# Exploring mutations in a minibinder for YdeP

The target is YdeP, a putative helix-turn-helix transcriptional regulator from the Terrabacteria group.

Its sequence, which may cover just one domain: MHKGDYQCQEPSCPTEVTVDVIGGKWKALILTFLLPGPRRFGEISRFLPHASKRMLTLQLRELEEDGVIHREIYKEVPPKVEYSLTPFGETLKPILLLMADWGEKYVGKKLKQLKQVESRTF

The starting design, a 64-residue minibinder: SEEDERRIARAYIFMLMEVVKDSPELLNQAKSLLERLDNGEVSAKEALKAIDRINDEYAEALDQ

In silico complex, binder last:
Amino acid sequence: MHKGDYQCQEPSCPTEVTVDVIGGKWKALILTFLLPGPRRFGEISRFLPHASKRMLTLQLRELEEDGVIHREIYKEVPPKVEYSLTPFGETLKPILLLMADWGEKYVGKKLKQLKQVESRTF
Amino acid sequence: SEEDERRIARAYIFMLMEVVKDSPELLNQAKSLLERLDNGEVSAKEALKAIDRINDEYAEALDQ
């Protein structure tokens, strides 16, 4: 989804731009996981056990390149590396919460439909 | 705000349920955590700690 080549082309729909930045398999989940504060790579990886470490590294790199997350290296032994939302990335918070709200409503709707089918089939 | 913190914790729990959906025991723990969060029995901060514990248990089970 990320191409380093966003030439000065025709204007894109702003919604499409947002999807390009936070879309894909793992990015929205990573960003939501960072909402409470900084996380180490291992913490992110354990929360997303189905994402390979290579895939997670690529996703984090793209988010950093887009200015949405920050990677900090603390000088200690061994070095501590943490990921956090940038001030600009923090502005995604209401969007991420609305995505979760909508997804919750959708799941509730599907569960209601499933319950009605089960009642009919005895 | 505190309301936002609760909404974040709720979002985490729903993400966790998708992650652990193939483990009935851990899925039930996540559902119970959601109910306790909604009932005010746990704070958002307490819920986040419980989420991490459930996720760590799931990740360890995959390593086995």
């Amino acid at each position: 989804m990320h191409k380093g080549d966003y030439q000065c082309q025709e204007p894109s729909c702003p919604t499409e731009v947002t999807v390009d930045v936070i879309g894909g398999k793992w990015k929205a989940l990573i960003l939501t996981f960072l909402l409470p504060g900084p996380r180490r790579f291992g913490e992110i990886s354990r929360f997303l056990p189905h994402a390979s470490k290579r895939m997670l590294t690529l996703q984090l790199r793209e988010l950093e390149e887009d200015g949405v997350i920050h990677r900090e290296i603390y000088k200690e032994v061994p070095p501590k590396v943490e990921y956090s939302l940038t001030p600009f990335g923090e502005t995604l918070k209401p969007i991420l919460l609305l995505m979760a709200d909508w997804g919750e409503k959708y799941v509730g709707k599907k569960l209601k439909q499933l319950k009605q089918v089960e009642s009919r089939t005895f | 705000s505190e309301e936002d913190e609760r909404r974040i914790a709720r979002a985490y729990i729903f993400m966790l349920m998708e992650v652990v959906k193939d483990s009935p025991e851990l899925l039930n723990q996540a559902k119970s955590l959601l109910e306790r969060l909604d009932n005010g029995e746990v704070s958002a901060k307490e819920a986040l700690k419980a989420i991490d514990r459930i996720n760590d248990e799931y990740a360890e089970a995959l390593d086995q």

The site on YdeP is mostly helical. L29, F33, L35, P36, F47, P49 and L97 provide nonpolar surface, alongside T32 and the charged residues R39, R46, K93, D101 and E104. The binder meets it with its first and third helices.

Nothing here is measured; all structures and outcomes are predictions. Each variant is compared with the parent sequence, meaning the best design up to that point.

## A59H

Does A59H weaken the interaction between binder and target? No, the interaction is predicted to tighten.

The binder's A59, on helix 3, rests against the target's R46. Histidine keeps that contact and adds a hydrogen bond to the R46 backbone, which a methyl side chain cannot make. That bond may explain the gain, though other contacts shift too. Binder L16 now meets target F47, while binder Y12 loses its hold on target T32, and binder N55 gives up its own bond to the R46 backbone. A59H is carried forward.

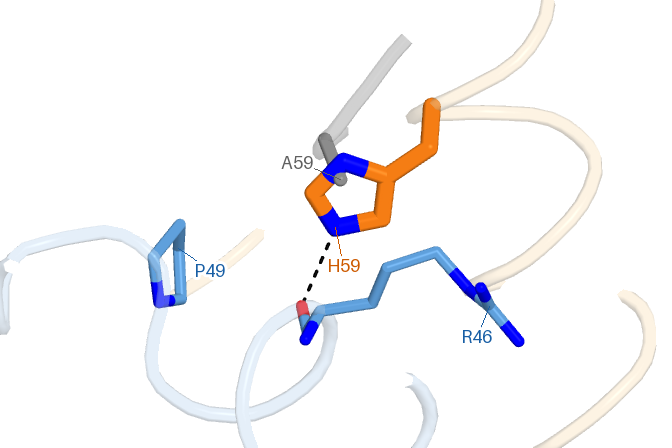
A59H beside target R46 and P49, with the old side chain in gray, the new one in orange and target residues in blue. In every panel, a dashed line is a polar contact in that particular model; some don't hold up in repeat predictions, and the text doesn't count them.

## D22G

Is D22G expected to raise or lower affinity? It is expected to do neither.

Position 22 lies in a binder loop, where neither aspartate nor glycine makes lasting contact with YdeP. Removing a charge and freeing the backbone apparently matter little there. The parent sequence keeps D22.

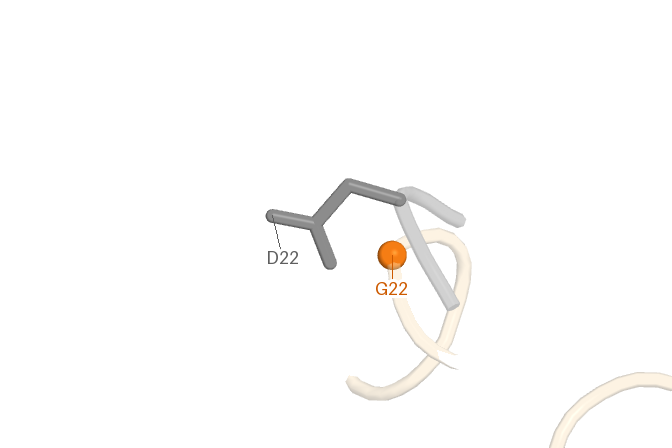
D22G, with no target residue near enough to show.

## I51V

Does I51V bring stronger binding than the parent sequence? Yes, the predicted binding is stronger.

On helix 3, isoleucine and valine both lean on the ring of the target's F47. Valine is similarly branched but one carbon smaller. It may settle in more comfortably, although the unchanged contact does not explain the gain. I51V joins A59H in the parent sequence.

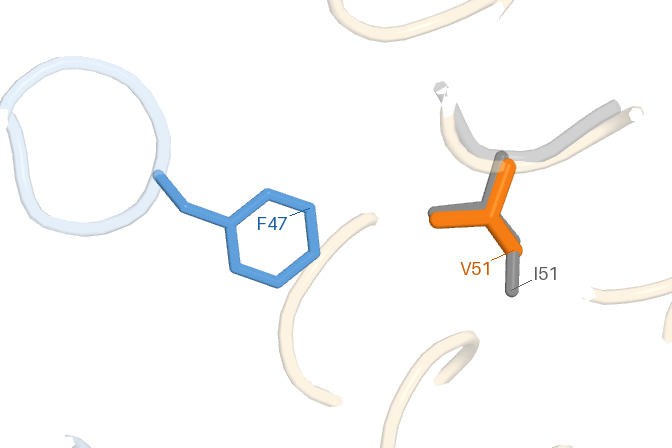
I51V next to target F47.

## D22G with V51 in place

Does D22G weaken the interaction in the updated parent sequence? No, the modelled interaction is essentially unaffected.

As before, neither version of this loop residue engages the target in a sustained way, so D22 stays.

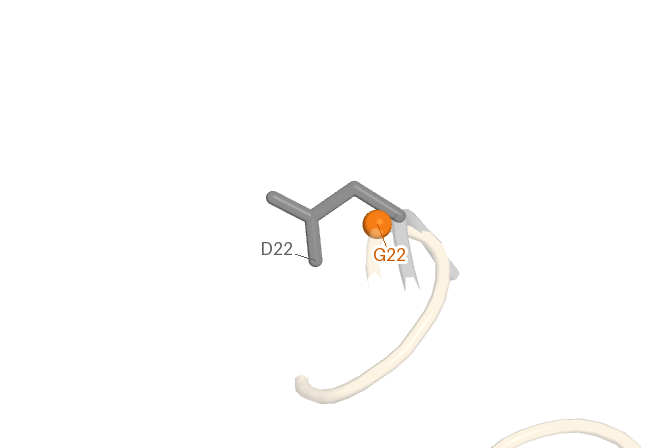
The D22G mutation, with no target residue within drawing range.

## M15L

Should we expect M15L to enhance or reduce affinity? The expectation is reduced affinity.

From helix 1, the binder's M15 touches the target's L29, T32, F33 and F47. Leucine keeps L29 and F47 but loses T32 and F33. Both side chains are hydrophobic, so shape is the likely issue: long, flexible methionine can follow a surface that shorter, forked leucine covers only in part. M15 is retained.

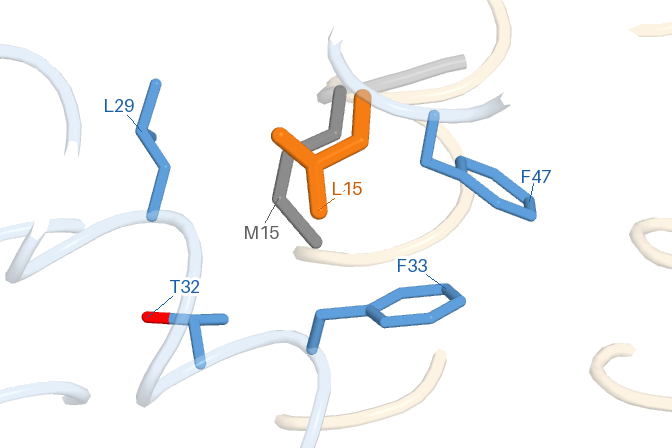
M15L among target L29, T32, F33 and F47.

## D52F

Does D52F make the binder hold more tightly? No, computed binding matches the parent sequence.

D52, on binder helix 3, forms a salt bridge with the target's R39. Phenylalanine replaces it with packing against target F33, R39 and F47. Meanwhile, F47 gains contact with binder Y12 and loses it with binder M15. The added packing may simply offset the losses, and the mutation is not kept.

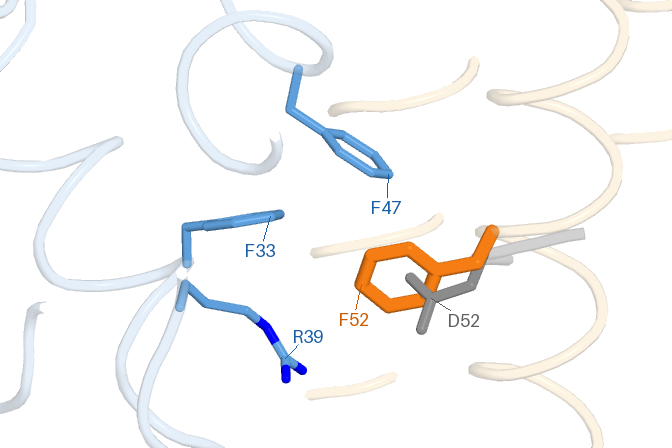
D52F with target F33, R39 and F47.

## D56W

Does D56W loosen the binder's grip? No, the predicted interaction hardly changes.

The binder's D56, also on helix 3, pairs with the positive charge of target R46. Tryptophan gives up that salt bridge and finds no stable partner. This suggests the bridge contributes little, as is common when water competes for the charges. The parent sequence is unchanged.

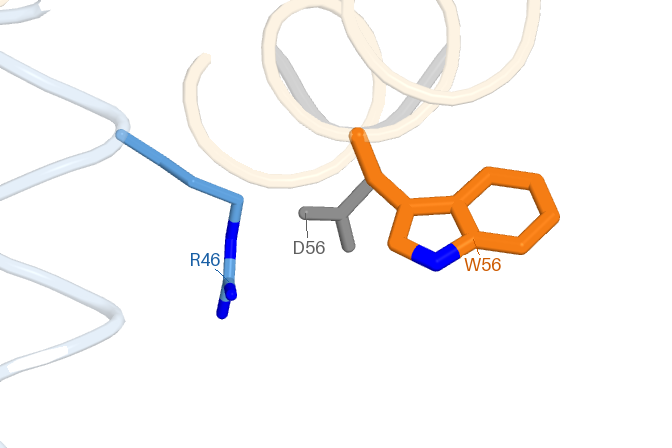
D56W near target R46.

## Y12L

Is Y12L expected to enhance affinity or reduce it? It is expected to enhance it.

In the parent sequence, Y12 on helix 1 lies against target F33 and P36, and hydrogen-bonds to R39 and the F33 backbone. Leucine gives up those bonds, keeps the packing and also reaches target T32, while binder M15 loses touch with F33.

A compact hydrophobic side chain plausibly suits this patch better. Hydrogen bonds at an interface replace bonds to water, so their net value can be small. Y12L is carried forward with A59H + I51V.

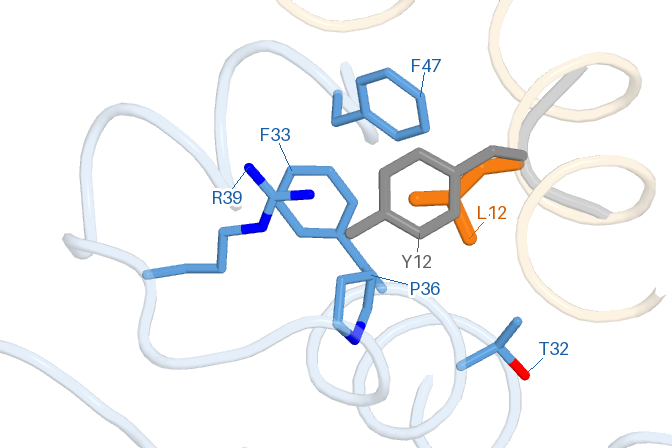
Y12L amid target T32, F33, P36, R39 and F47.

## R7K

Does R7K bind more strongly than the parent sequence? No, the two are predicted to bind about equally.

R7, on binder helix 1, lies along target L97 and forms a salt bridge with target D101. Lysine keeps the L97 contact without the bridge, so that particular pairing appears dispensable, at least while the side chain remains long and positive. R7 stays.

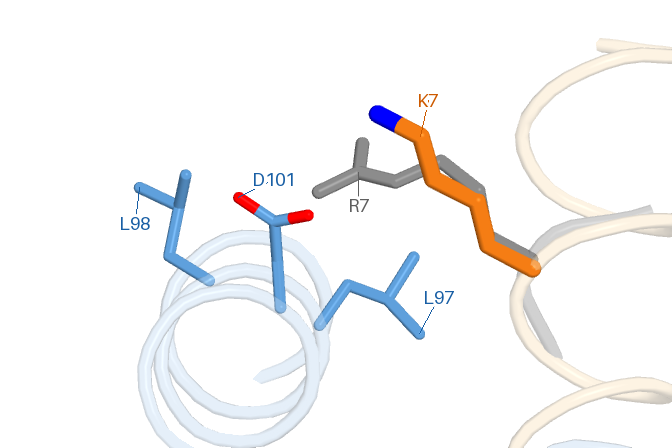
R7K beside target L97, L98 and D101.

## R7T

Does R7T weaken the interaction? Yes, the modelled interaction is weaker.

Like lysine, threonine touches target L97 and lacks the bridge to D101. Elsewhere, binder E5 pairs with target K93 and binder L12 reaches target F47, while binder M15 loses target T32. Since lysine is tolerated, the missing bridge alone is an unlikely cause. The loss of positive charge or length may matter more. The mutation is set aside.

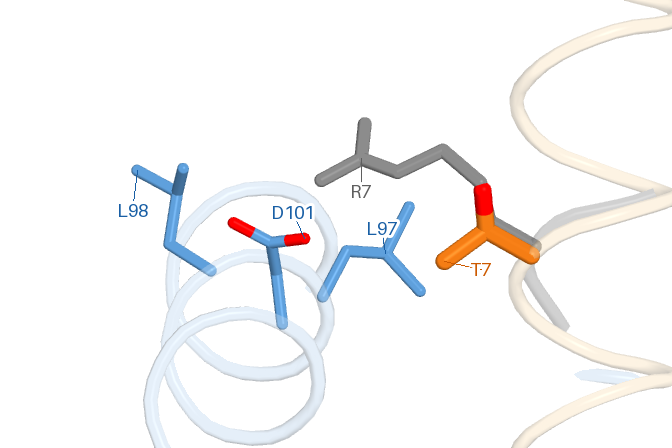
R7T beside target L97, L98 and D101.

## V51M

Is V51M likely to increase or decrease affinity? Neither, according to the prediction.

Methionine preserves valine's contact with target F47, and binder L12 now touches that ring as well. Because the longer methionine does as well as valine, the earlier gain over isoleucine is probably not just a matter of size. V51 remains in the parent sequence.

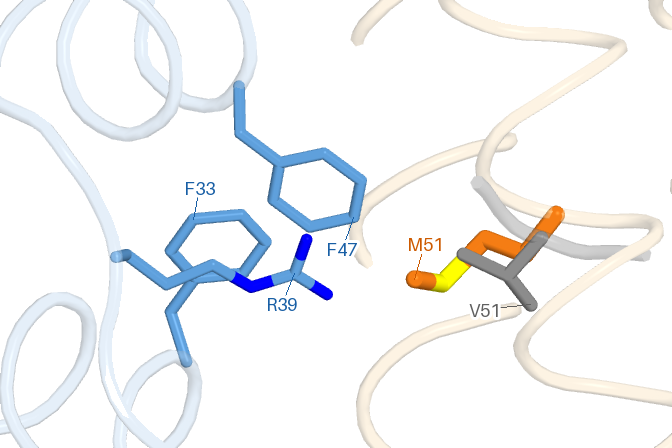
V51M with target F33, R39 and F47.

## I8Y

Does I8Y bring about stronger binding? No, predicted binding becomes much weaker.

The binder's I8, on helix 1, nestles against the nonpolar target residues L35, P36 and L97. Tyrosine touches them all and adds K93, so lost contacts cannot explain the drop. Its large ring and polar hydroxyl may fit poorly in a space that suits isoleucine. I8 is kept.

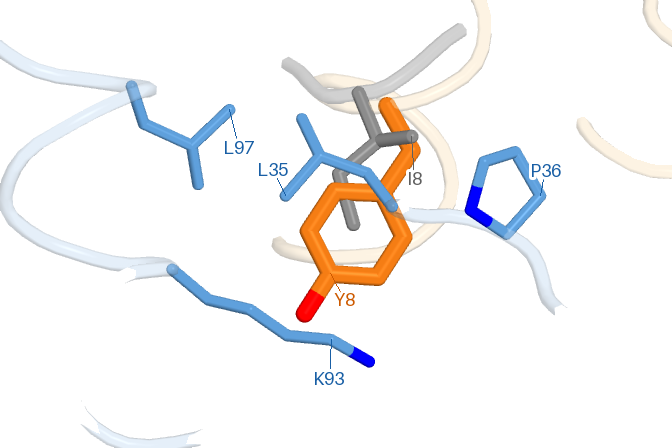
I8Y among target L35, P36, K93 and L97.

## A11S

Does A11S weaken the binder's hold on YdeP? No, the computed interaction is about the same.

A11, on binder helix 1, only grazes target T32 and A100, and serine does likewise. The added hydroxyl seems to find neither a useful partner nor an obstacle. The parent sequence keeps alanine.

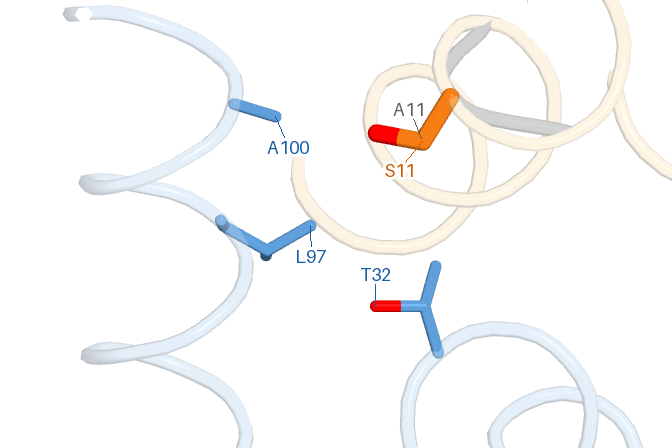
A11S near target T32, L97 and A100.

## F14Y

Is F14Y expected to help or hurt affinity? No real change is expected.

The ring of F14, on binder helix 1, sits against target E104. Tyrosine maintains that contact and adds a hydrogen bond to the same glutamate. The bond may only repay the cost of displacing water from both groups. F14 stays.

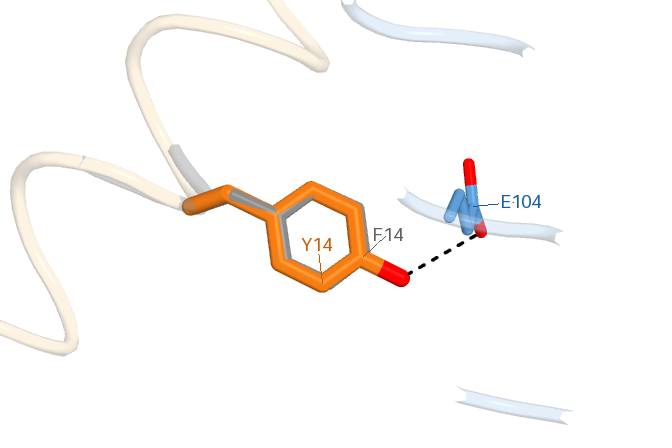
F14Y next to target E104.

## D52E

Does D52E strengthen binding over the parent sequence? No, predicted binding is on a par with it.

Glutamate extends the binder's side chain by one carbon and still forms the salt bridge with target R39. The flexible arginine can presumably accommodate either length. The mutation is not carried forward.

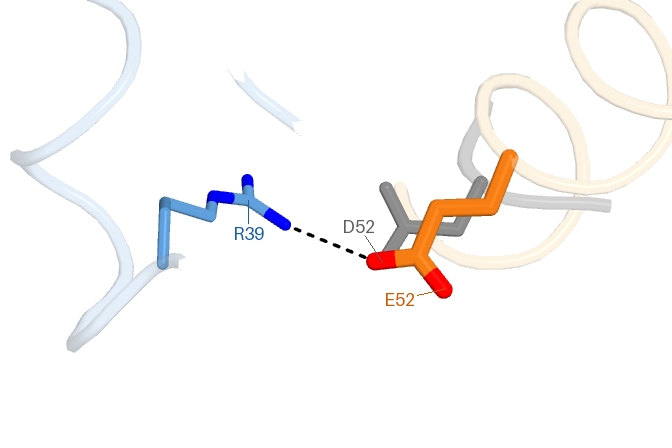
D52E next to target R39.

## R7W

Does R7W weaken the interaction with the target? Yes, it is predicted to do so.

Tryptophan retains the contact with target L97 but cannot form a salt bridge with D101. Both a small and a large uncharged residue now fall short where lysine holds up. That points to positive charge, perhaps together with a slender, flexible chain, as the useful feature. R7 is retained.

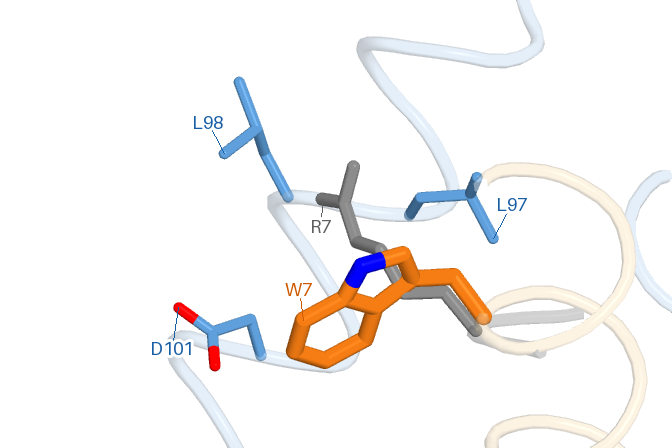
R7W beside target L97, L98 and D101.

## D4Y

Is D4Y expected to enhance or reduce affinity? It is expected to reduce it.

In the parent sequence, D4 sits near the start of helix 1 and touches target L97. Tyrosine contacts both L97 and K93, so the contacts give no clear cause. D4 pairs with K93 in the starting design, and its negative charge may remain useful near that lysine even without a direct bridge. D4 stays.

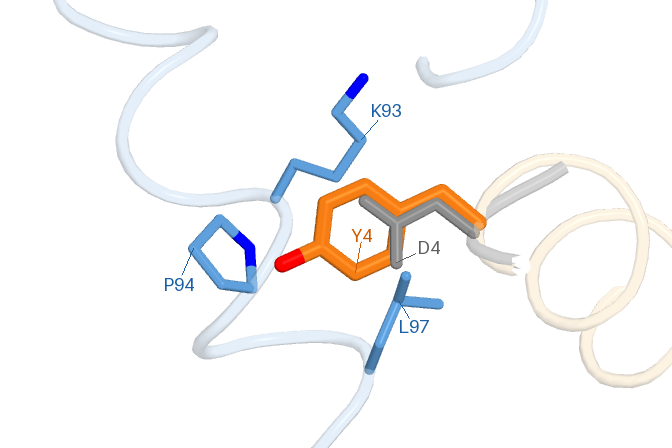
D4Y with target K93, P94 and L97.

## A59H + I51V + Y12L

The best design overall carries A59H + I51V + Y12L. It is predicted to bind far better than the starting design, and its interface is modelled with confidence.

Its sequence: SEEDERRIARALIFMLMEVVKDSPELLNQAKSLLERLDNGEVSAKEALKAVDRINDEYHEALDQ

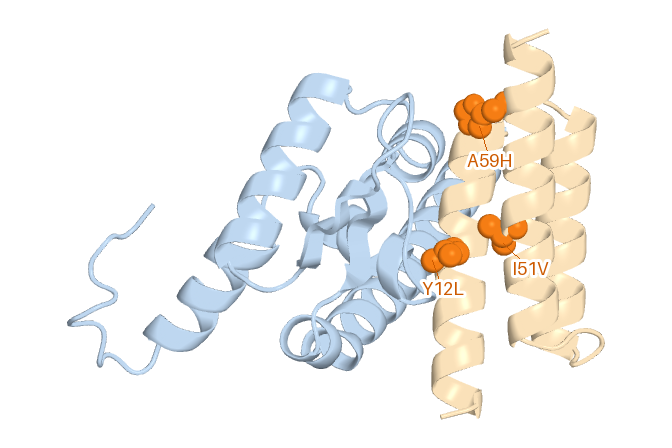
The final complex, with the target in pale blue, the binder in pale orange and the side chains changed by A59H + I51V + Y12L as orange spheres.

## What YdeP wants from a binder

The predictions favor well-fitted, nonaromatic hydrophobic side chains along binder helix 1. These are isoleucine at 8 against target L35, P36 and L97, leucine at 12 against T32, F33 and P36, and methionine at 15 across L29, T32 and F47.

The target's F47 is a hub, also touched by binder L16, V19, V51 and N55. On helix 3, the predictions prefer valine at 51, with methionine doing about as well, and histidine at 59, where it can hydrogen-bond to the target's R46 backbone.

Among the binder's charged positions, they favor arginine or lysine at 7, near target D101, and aspartate over tyrosine at 4. Positions 11, 14, 22, 52 and 56 tolerate the mutations tried, even the loss of a salt bridge at either 52 or 56.

The change to avoid most is tyrosine at 8. Leucine at 15, threonine or tryptophan at 7, and tyrosine at 4 also lower predicted affinity. On this surface, shape and well-placed charge appear to count for more than added bulk.